Scientist: The target is a peptidoglycan-binding protein from an unclassified Streptomyces: MNARKRIALAATTAALGAGIAVGPAVSSFAASTQDATAHAVGVTQAPSSQDTWTCGYYSGHKTLKYGSRGNAVKEAQCLLKYHWKTPKGKRLSVDGKYGPGTTAAVREFQRRVNHNQHAHISVDGVVGPATWKWLRY

The starting nanobody is: QVQLQESGGGLVQAGGSLRLSCAASGFTISDYNMGWYRQAPGKEREFVAAIFDEDPTFYADSVKGRFTISRDNAKNTVYLQMNSLKPEDTAVYYCAARTRSIDGFKFYWGQGTQVTVSS

The predicted pose of the binder on its target:
């Protein structure tokens, strides 16, 4: 059947996640989910790589390291500070300047997701593709 | 049992307004980062807005100044006020919740509510 309607989405027993690619089906059907189920509960599917969390500053995957500046740095800082709330992340300013504090907060995050979530990513204080994936979970 | 239930979608003329609601049950929204995403037919789902537990809000560039996310913790409900709607805003809108603990995270989605903006 159609779950995503493309149908897709979300959430466990009732709602879809994903925003859809969890999604019933992702999703759900696009348009015509006006029957009762469309409003009752969300239905989840496993999230796709597109079902990620963001602060809205930057959606790409450029590598960030000590000395990086700009909106991608703001995104990483915001996700550490407000989404993950790691001890060093909570102390960051979201200023778009990848300095020693941001480097330390990224390394802390990498260690913690390796320990708690078995991420198996490098603990190098550099935001590469694998670290972006985890920051946005 | 966690549930997110969106409502408030519908058909509206360009320039009009809608307010979407997302009622949560099975968890307390003040413990989660809450957000809205949307997906138009044939396109990938995209971020619209987020409200974090200390109430900073974030918006996609395409909706800044027109959309406002808010929450009412007493009603366990998140809202998306959508003003000055354009045909390009036509999509299924999904509410999302995400835990904010590195020790245990969940990612919940609602089933979505259709918003159609006619020209």
């Amino acid at each position: 059947m159609n779950a995503r309607k493309r149908i897709a989405l979300a959430a466990t027993t009732a709602a879809l996640g994903a925003g859809i690619a969890v999604g019933p089906a992702v999703s759900s059907f696009a348009a015509s989910t006006q029957d009762a189920t469309a409003h009752a509960v969300g239905v989840t599917q496993a999230p796709s790589s597109q079902d990620t969390w963001t602060c809205g500053y930057y959606s790409g995957h450029k590598t960030l390291k000590y000395g990086s500046r700009g909106n991608a740095v703001k995104e990483a800082q915001c996700l550490l500070k407000y989404h993950w709330k790691t001890p060093k992340g909570k102390r960051l300013s979201v200023d778009g300047k990848y300095g020693p504090g941001t480097t330390a907060a990224v390394r802390e995050f990498q260690r913690r997701v390796n320990h708690n979530q078995h991420a198996h990513i490098s603990v190098d204080g550099v935001v590469g593709p694998a670290t972006w994936k985890w920051l946005r979970y | 049992q966690v549930q997110l239930q969106e409502s408030g979608g519908g058909l509206v003329q360009a320039g009009g307004s809608l307010r979407l609601s997302c009622a949560a049950s099975g968890f307390t929204i003040s413990d989660y980062n809450m957000g809205w995403y949307r997906q138009a037919p044939g396109k990938e789902r995209e971020f619209v807005a987020a409200i974090f537990d200390e109430d900073p809000t974030f918006y996609a560039d395409s909706v800044k100044g027109r959309f406002t996310i808010s929450r009412d913790n007493a009603k366990n409900t998140v809202y998306l006020q959508m003003n000055s709607l354009k045909p390009e805003d036509t999509a299924v809108y999904y509410c999302a919740a995400r835990t904010r603990s590195i020790d245990g995270f969940k990612f919940y989605w609602g089933q979505g509510t259709q918003v159609t903006v006619s020209s």

How does it sit on the target?

Colleague: Every structure and binding effect here comes from computation rather than measurement. Numbering runs sequentially along each chain, without an antibody scheme. The binder's N33, Y37, F52, R98 and F107 surround target W53, a loop tryptophan. CDR2 lies against target C55, Y82 and K85, while I102 and F105 in CDR3 meet a largely hydrophobic patch around target W84. Framework R45 forms a salt bridge with target D51.

Scientist: What does R98Y do in CDR3?

Colleague: It is predicted to weaken binding, so the starting design remains the template, our running best. The arginine rests against target W53, H83 and Y137, hydrogen bonding to H83 and the Y137 backbone. The variant cannot be placed reliably, but a rigid tyrosine ring probably cannot reproduce arginine's flexible reach and hydrogen bonds.

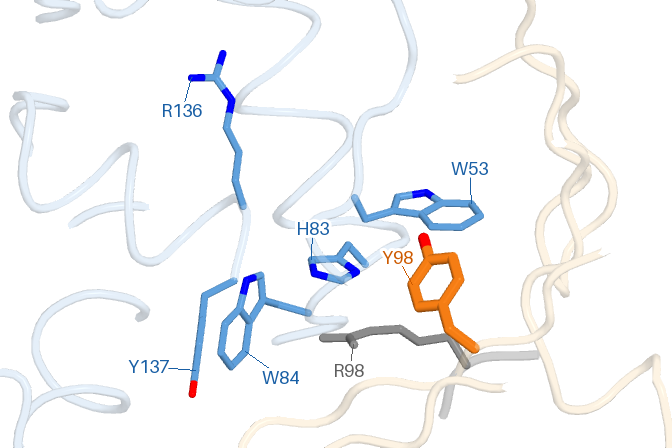
R98Y, with the old side chain in gray, the new in orange, and target W53, H83, W84 and Y137 in blue. In every panel, a dashed line is a polar contact in that particular model; the text counts only contacts that most of the models share.

Scientist: And F58L/F107S?

Colleague: That makes a poorer predicted binder and is dropped. F58 in CDR2 touches target C55, Y57 and C78, and F107 in CDR3 touches target D51 and W53. Both mutations remove an aromatic ring, but the resulting pose is uncertain and neither can be blamed alone.

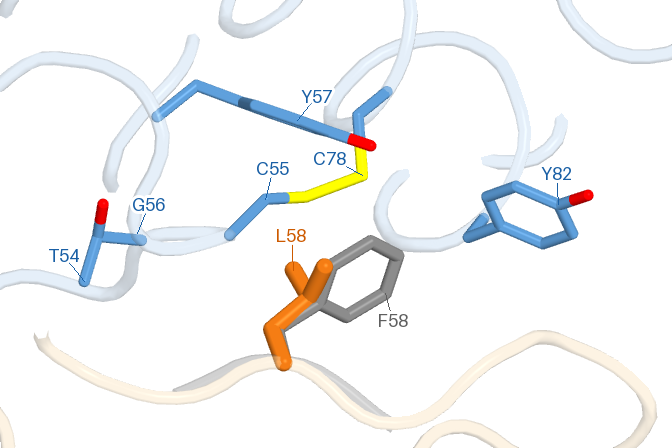
F58L, overlaid on the earlier pose, near target C55, Y57 and C78.

Scientist: How about Y108V, at the end of CDR3?

Colleague: Predicted binding is about the same, and the template stays. The tyrosine has no steady target contact, and valine only grazes target Q45. The binder shifts, losing the hydrogen bonds from its Y37 to the target T52 backbone and from its R98 to target H83. The contacts don't explain why that costs so little.

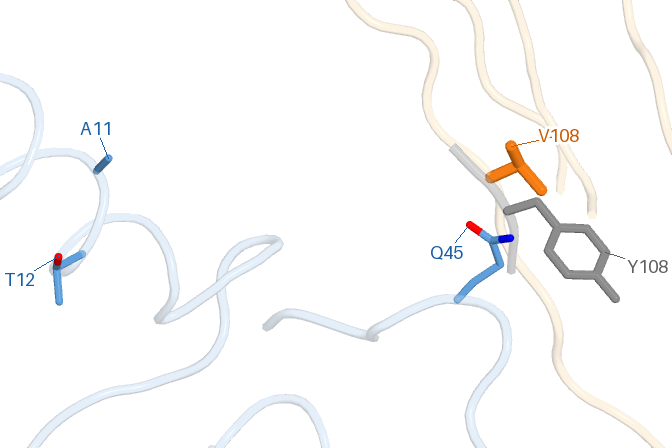
Y108V with target A11, T12 and Q45.

Scientist: What happens with F105M in the same loop?

Colleague: It is predicted to strengthen binding and becomes the template. Methionine keeps the ring's contacts with target W84, Q117 and Y137, though not W134. As the pose adjusts, binder I102 reaches target N116 and binder Y37 leaves target W53. A flexible hydrophobic chain may settle more easily among these aromatic rings.

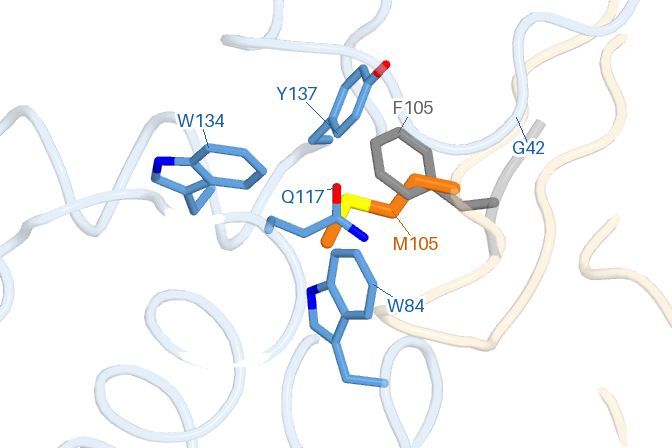
F105M, with the old binder overlaid on the new pose, among target W84, Q117, W134 and Y137.

Scientist: What about Y108N?

Colleague: Predicted binding weakens, so the tyrosine stays. In the current template it leans on target A40, a contact the smaller, polar asparagine might lose. With no dependable pose for the variant, that is only a guess.

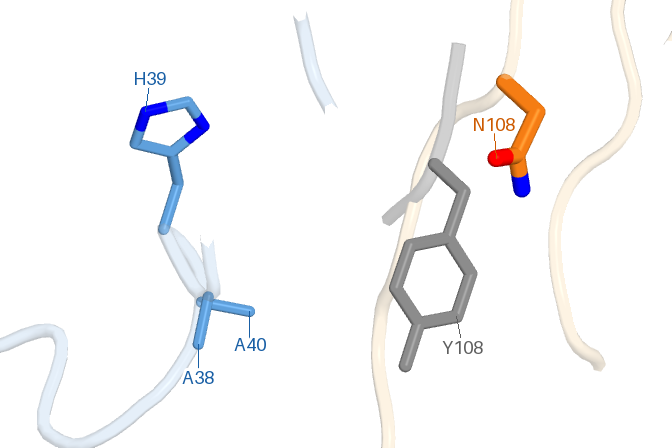
Y108N beside target A38, H39 and A40.

Scientist: How does E54W/F58N fare in CDR2?

Colleague: It is a far poorer predicted binder and is set aside. Binder E54 has a salt bridge to target K85, which neutral tryptophan cannot make, and asparagine replaces the ring lying against target C55, Y57 and C78. No clear arrangement emerges, and this round cannot separate the two effects.

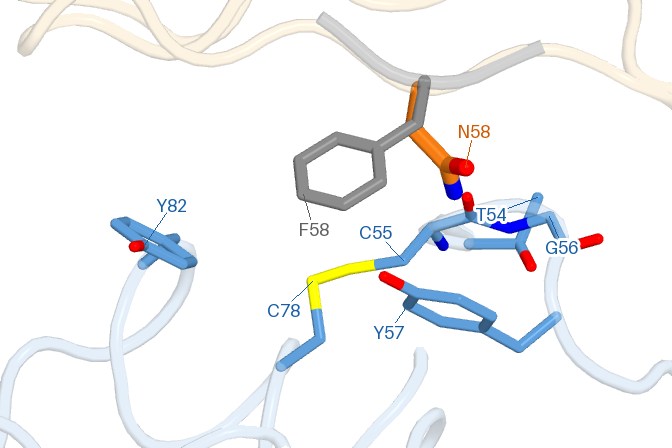
F58N, overlaid on the earlier pose, near target C55, Y57 and C78.

Scientist: And F58S?

Colleague: This is a far better predicted binder, and the new template. Serine gives up target Y57 and C78 but still touches C55 and hydrogen bonds to the T54 backbone. The binder resettles, bringing its N33, F52 and E54 against target H83, T54 and Y82, respectively, while its F107 leaves target W53. A small hydroxyl side chain plausibly suits this stretch of backbone and lets its neighbours approach.

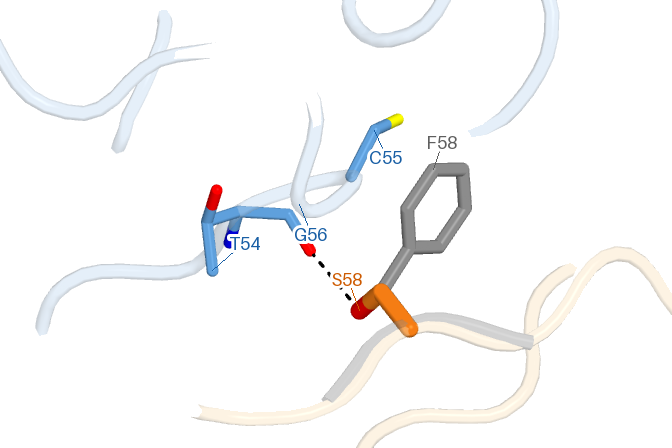
F58S, with the old binder overlaid on the new pose, beside target T54, C55 and G56.

Scientist: What does N33Y do in CDR1?

Colleague: It is predicted to weaken binding greatly and is not kept. The asparagine nestles against target W53 and H83, hydrogen bonding to both the backbone and side chain of H83. The variant's placement is unresolved, but tyrosine is probably too large to preserve that geometry.

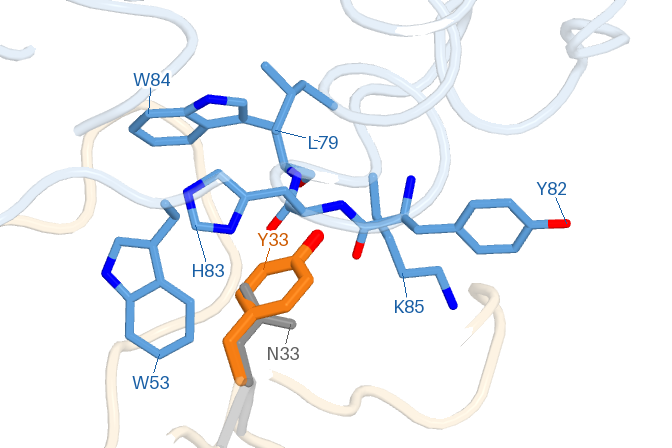
N33Y, overlaid on the earlier pose, near target W53, Y82 and H83.

Scientist: And D53W, in the binder's CDR2?

Colleague: Predicted binding is much weaker, so aspartate stays. Both side chains touch target K85, but only aspartate forms a salt bridge with it. The pose also moves, costing binder N33 its packing against target H83, although binder D103 gains a hydrogen bond to target N116. Lost charge pairing and added bulk could both contribute.

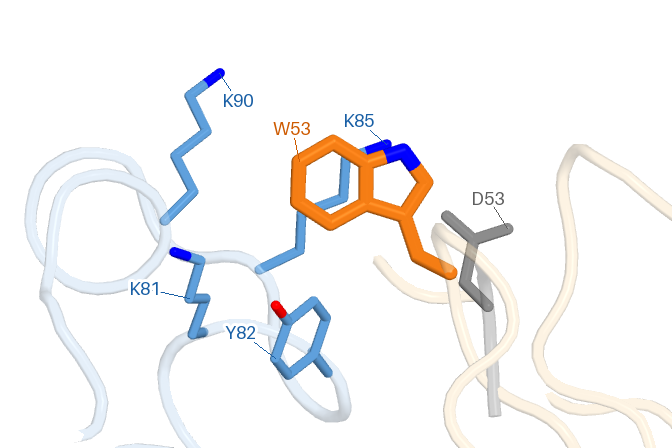
Binder D53W with target K81, Y82, K85 and K90.

Scientist: What comes of P56V, further along CDR2?

Colleague: It gives a better predicted binder and is carried forward. Valine lies against target Y82, as proline does. In the adjusted pose, binder D53 also meets that ring, while binder F107 loses target Y137. Releasing proline's backbone constraint may let the loop fit around the tyrosine while keeping a hydrophobic contact.

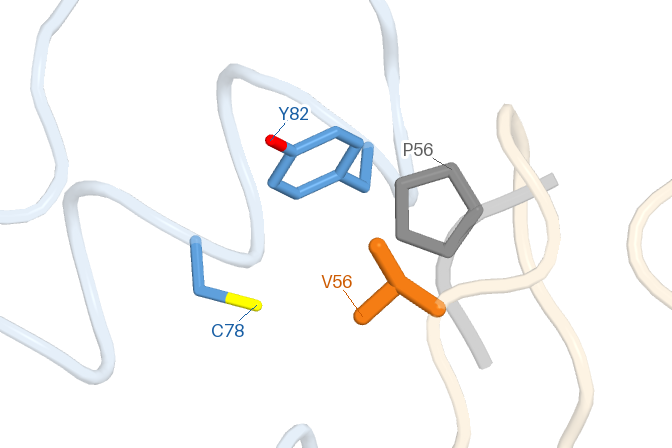
P56V beside target C78 and Y82.

Scientist: How about S58H/M105G?

Colleague: The pair is predicted to weaken binding sharply, leaving the template unchanged. It replaces the serine bonded to the target T54 backbone with a larger ring and removes the methionine side chain from target W84 and Y137. Either could hurt, and there is no trustworthy pose to help decide.

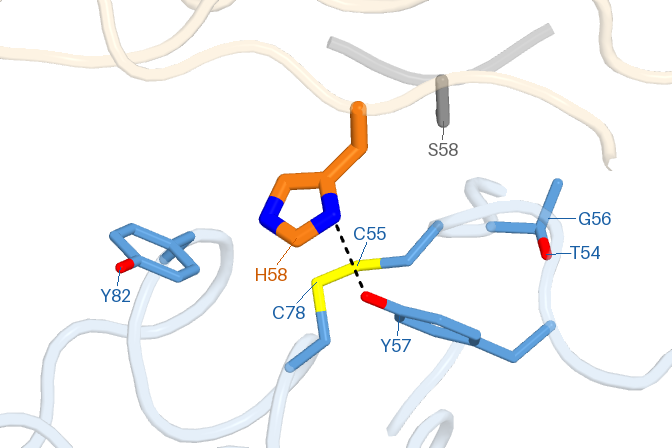
S58H with target T54, C55, G56 and Y82.

Scientist: And A96S/M105G, both in CDR3?

Colleague: That is a far poorer predicted binder and is also dropped. Alanine sits against target W53, which serine hardly reaches. Glycine loses target W84 and Y137 and merely brushes Q117. The shifted binder also loses its R98 hydrogen bond to target H83 and its I102 contact with target N116. Both rounds containing M105G suggest this position needs a side chain, though neither isolates it.

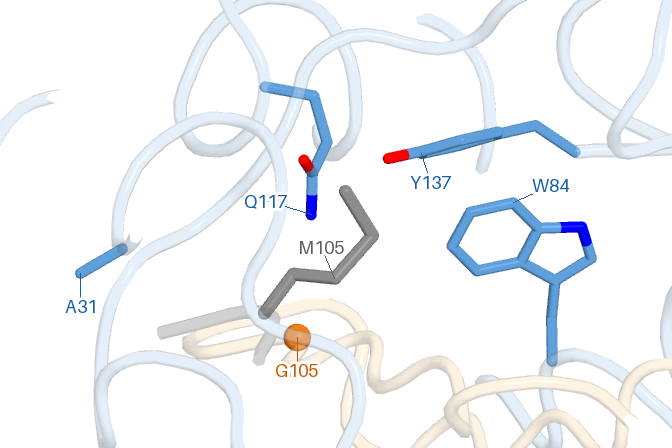
M105G with target W84, Q117 and Y137.

Scientist: What is the effect of F52Y/M105I?

Colleague: Predicted binding is essentially unchanged, so the template stands. Tyrosine keeps phenylalanine's contacts with target W53, T54, C55, Y82 and H83 and adds a hydrogen bond to the T54 backbone. Isoleucine retains target W84 and Y137 and adds Q117, while binder F107 regains target Y137. These conservative changes seem tolerated together, but extra contacts need not mean a better design.

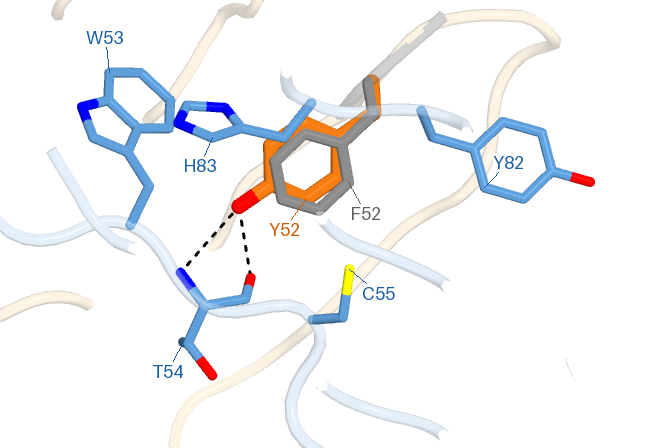
F52Y among target W53, T54, C55, Y82 and H83.

Scientist: What about T99S/F107Q in CDR3?

Colleague: Together they are predicted to strengthen binding, and both enter the template. T99 has no stable target contact, and serine only skims target W84. Glutamine exchanges phenylalanine's packing against target Q34 and W53 for a hydrogen bond to W53.

The pose moves too. Binder R98 gains target Y137 but loses its hydrogen bond to H83, binder M105 reaches target W134, and the binder's D103 backbone bonds to target Q117. Binder I102 leaves target N116. The glutamine's hydrogen bond may help, but the credit belongs to the pair.

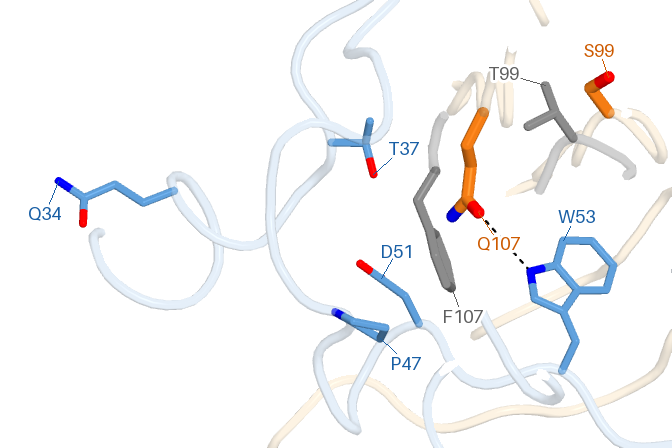
T99S/F107Q with target Q34, D51 and W53.

Scientist: How does N33P fare?

Colleague: It is a much poorer predicted binder, so asparagine is retained. Proline still touches target W53 and H83 but cannot make the hydrogen bonds to H83. In the altered pose, binder I102 comes away from target W84, F109 and R112, and binder R100 approaches the likewise positive target K85. Taken with N33Y, this suggests a need for compact hydrogen bonding, though proline may also distort CDR1.

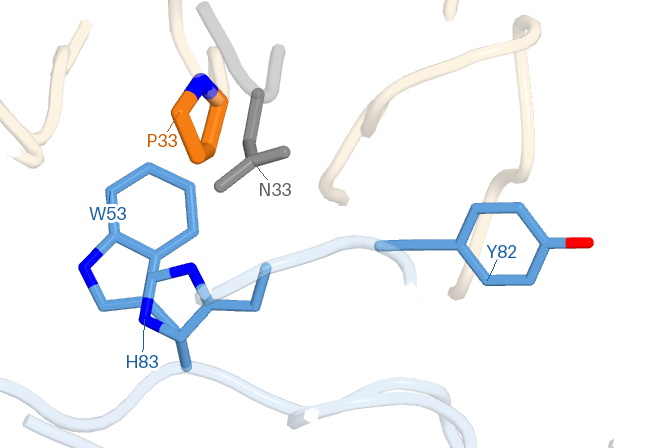
N33P beside target W53, Y82 and H83.

Scientist: And I102F in CDR3?

Colleague: It makes little difference to predicted binding and is not adopted. Phenylalanine keeps isoleucine's contacts with target W84, F109, R112 and V113, and its backbone hydrogen bond to Q117, while adding T86 and N116. Binder R98 recovers its bond to target H83 but leaves Y137. Binder Y37 loses target W53, and binder D103 its bond to target Q117. Gains and losses may cancel.

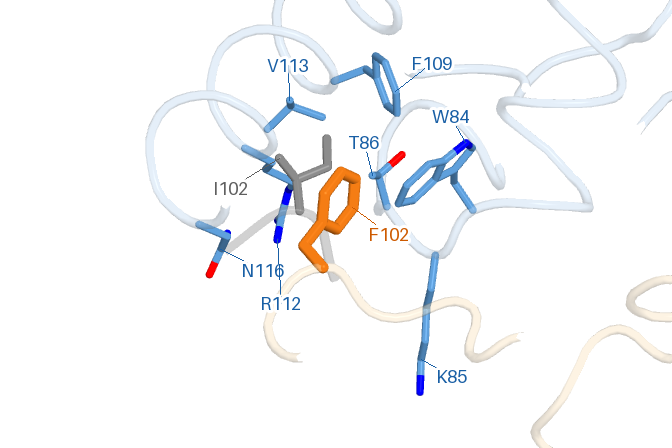
I102F among target W84, T86, F109, R112, V113 and N116.

Scientist: Which design ranks highest overall?

Colleague: The one carrying P56V/F58S/T99S/F105M/F107Q, a far better predicted binder than the start, with a confidently modelled interface: QVQLQESGGGLVQAGGSLRLSCAASGFTISDYNMGWYRQAPGKEREFVAAIFDEDVTSYADSVKGRFTISRDNAKNTVYLQMNSLKPEDTAVYYCAARSRSIDGMKQYWGQGTQVTVSS

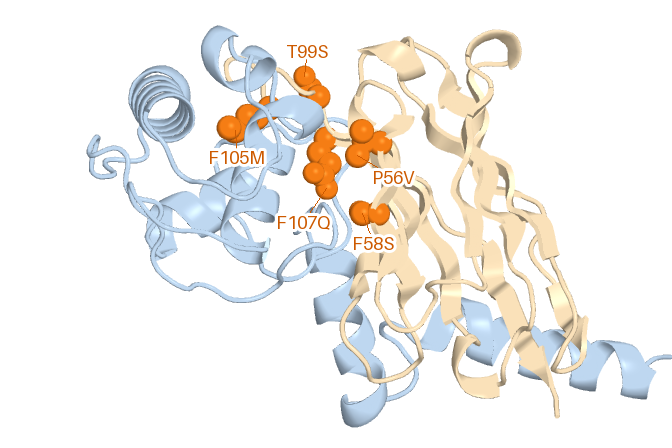
The whole final complex, with the target pale blue, the binder pale orange and the side chains that differ from the start as orange spheres.

Scientist: So what does this target want from a binder?

Colleague: The predictions favor enclosing target W53 with both packing and hydrogen bonds, using binder N33, Y37, F52, A96, R98 and Q107, the last supported only alongside S99. They favor asparagine at binder position 33 to bond with target H83, and serine at 58 to bond with the target T54 backbone. Valine at binder 56 suits target Y82, while framework R45 pairs with target D51.

For the patch around target W84, they favor hydrophobic side chains in CDR3: isoleucine or phenylalanine at 102, and methionine over phenylalanine at 105, where isoleucine is tolerated alongside F52Y.

On the binder, they argue against tyrosine or proline at 33, tryptophan at 53, tyrosine at 98 and asparagine at 108. Glycine at 105 also looks unfavorable, although it appears only in paired mutations. Above all, they discourage replacing the polar residues facing target H83 and K85 with bulky aromatic rings.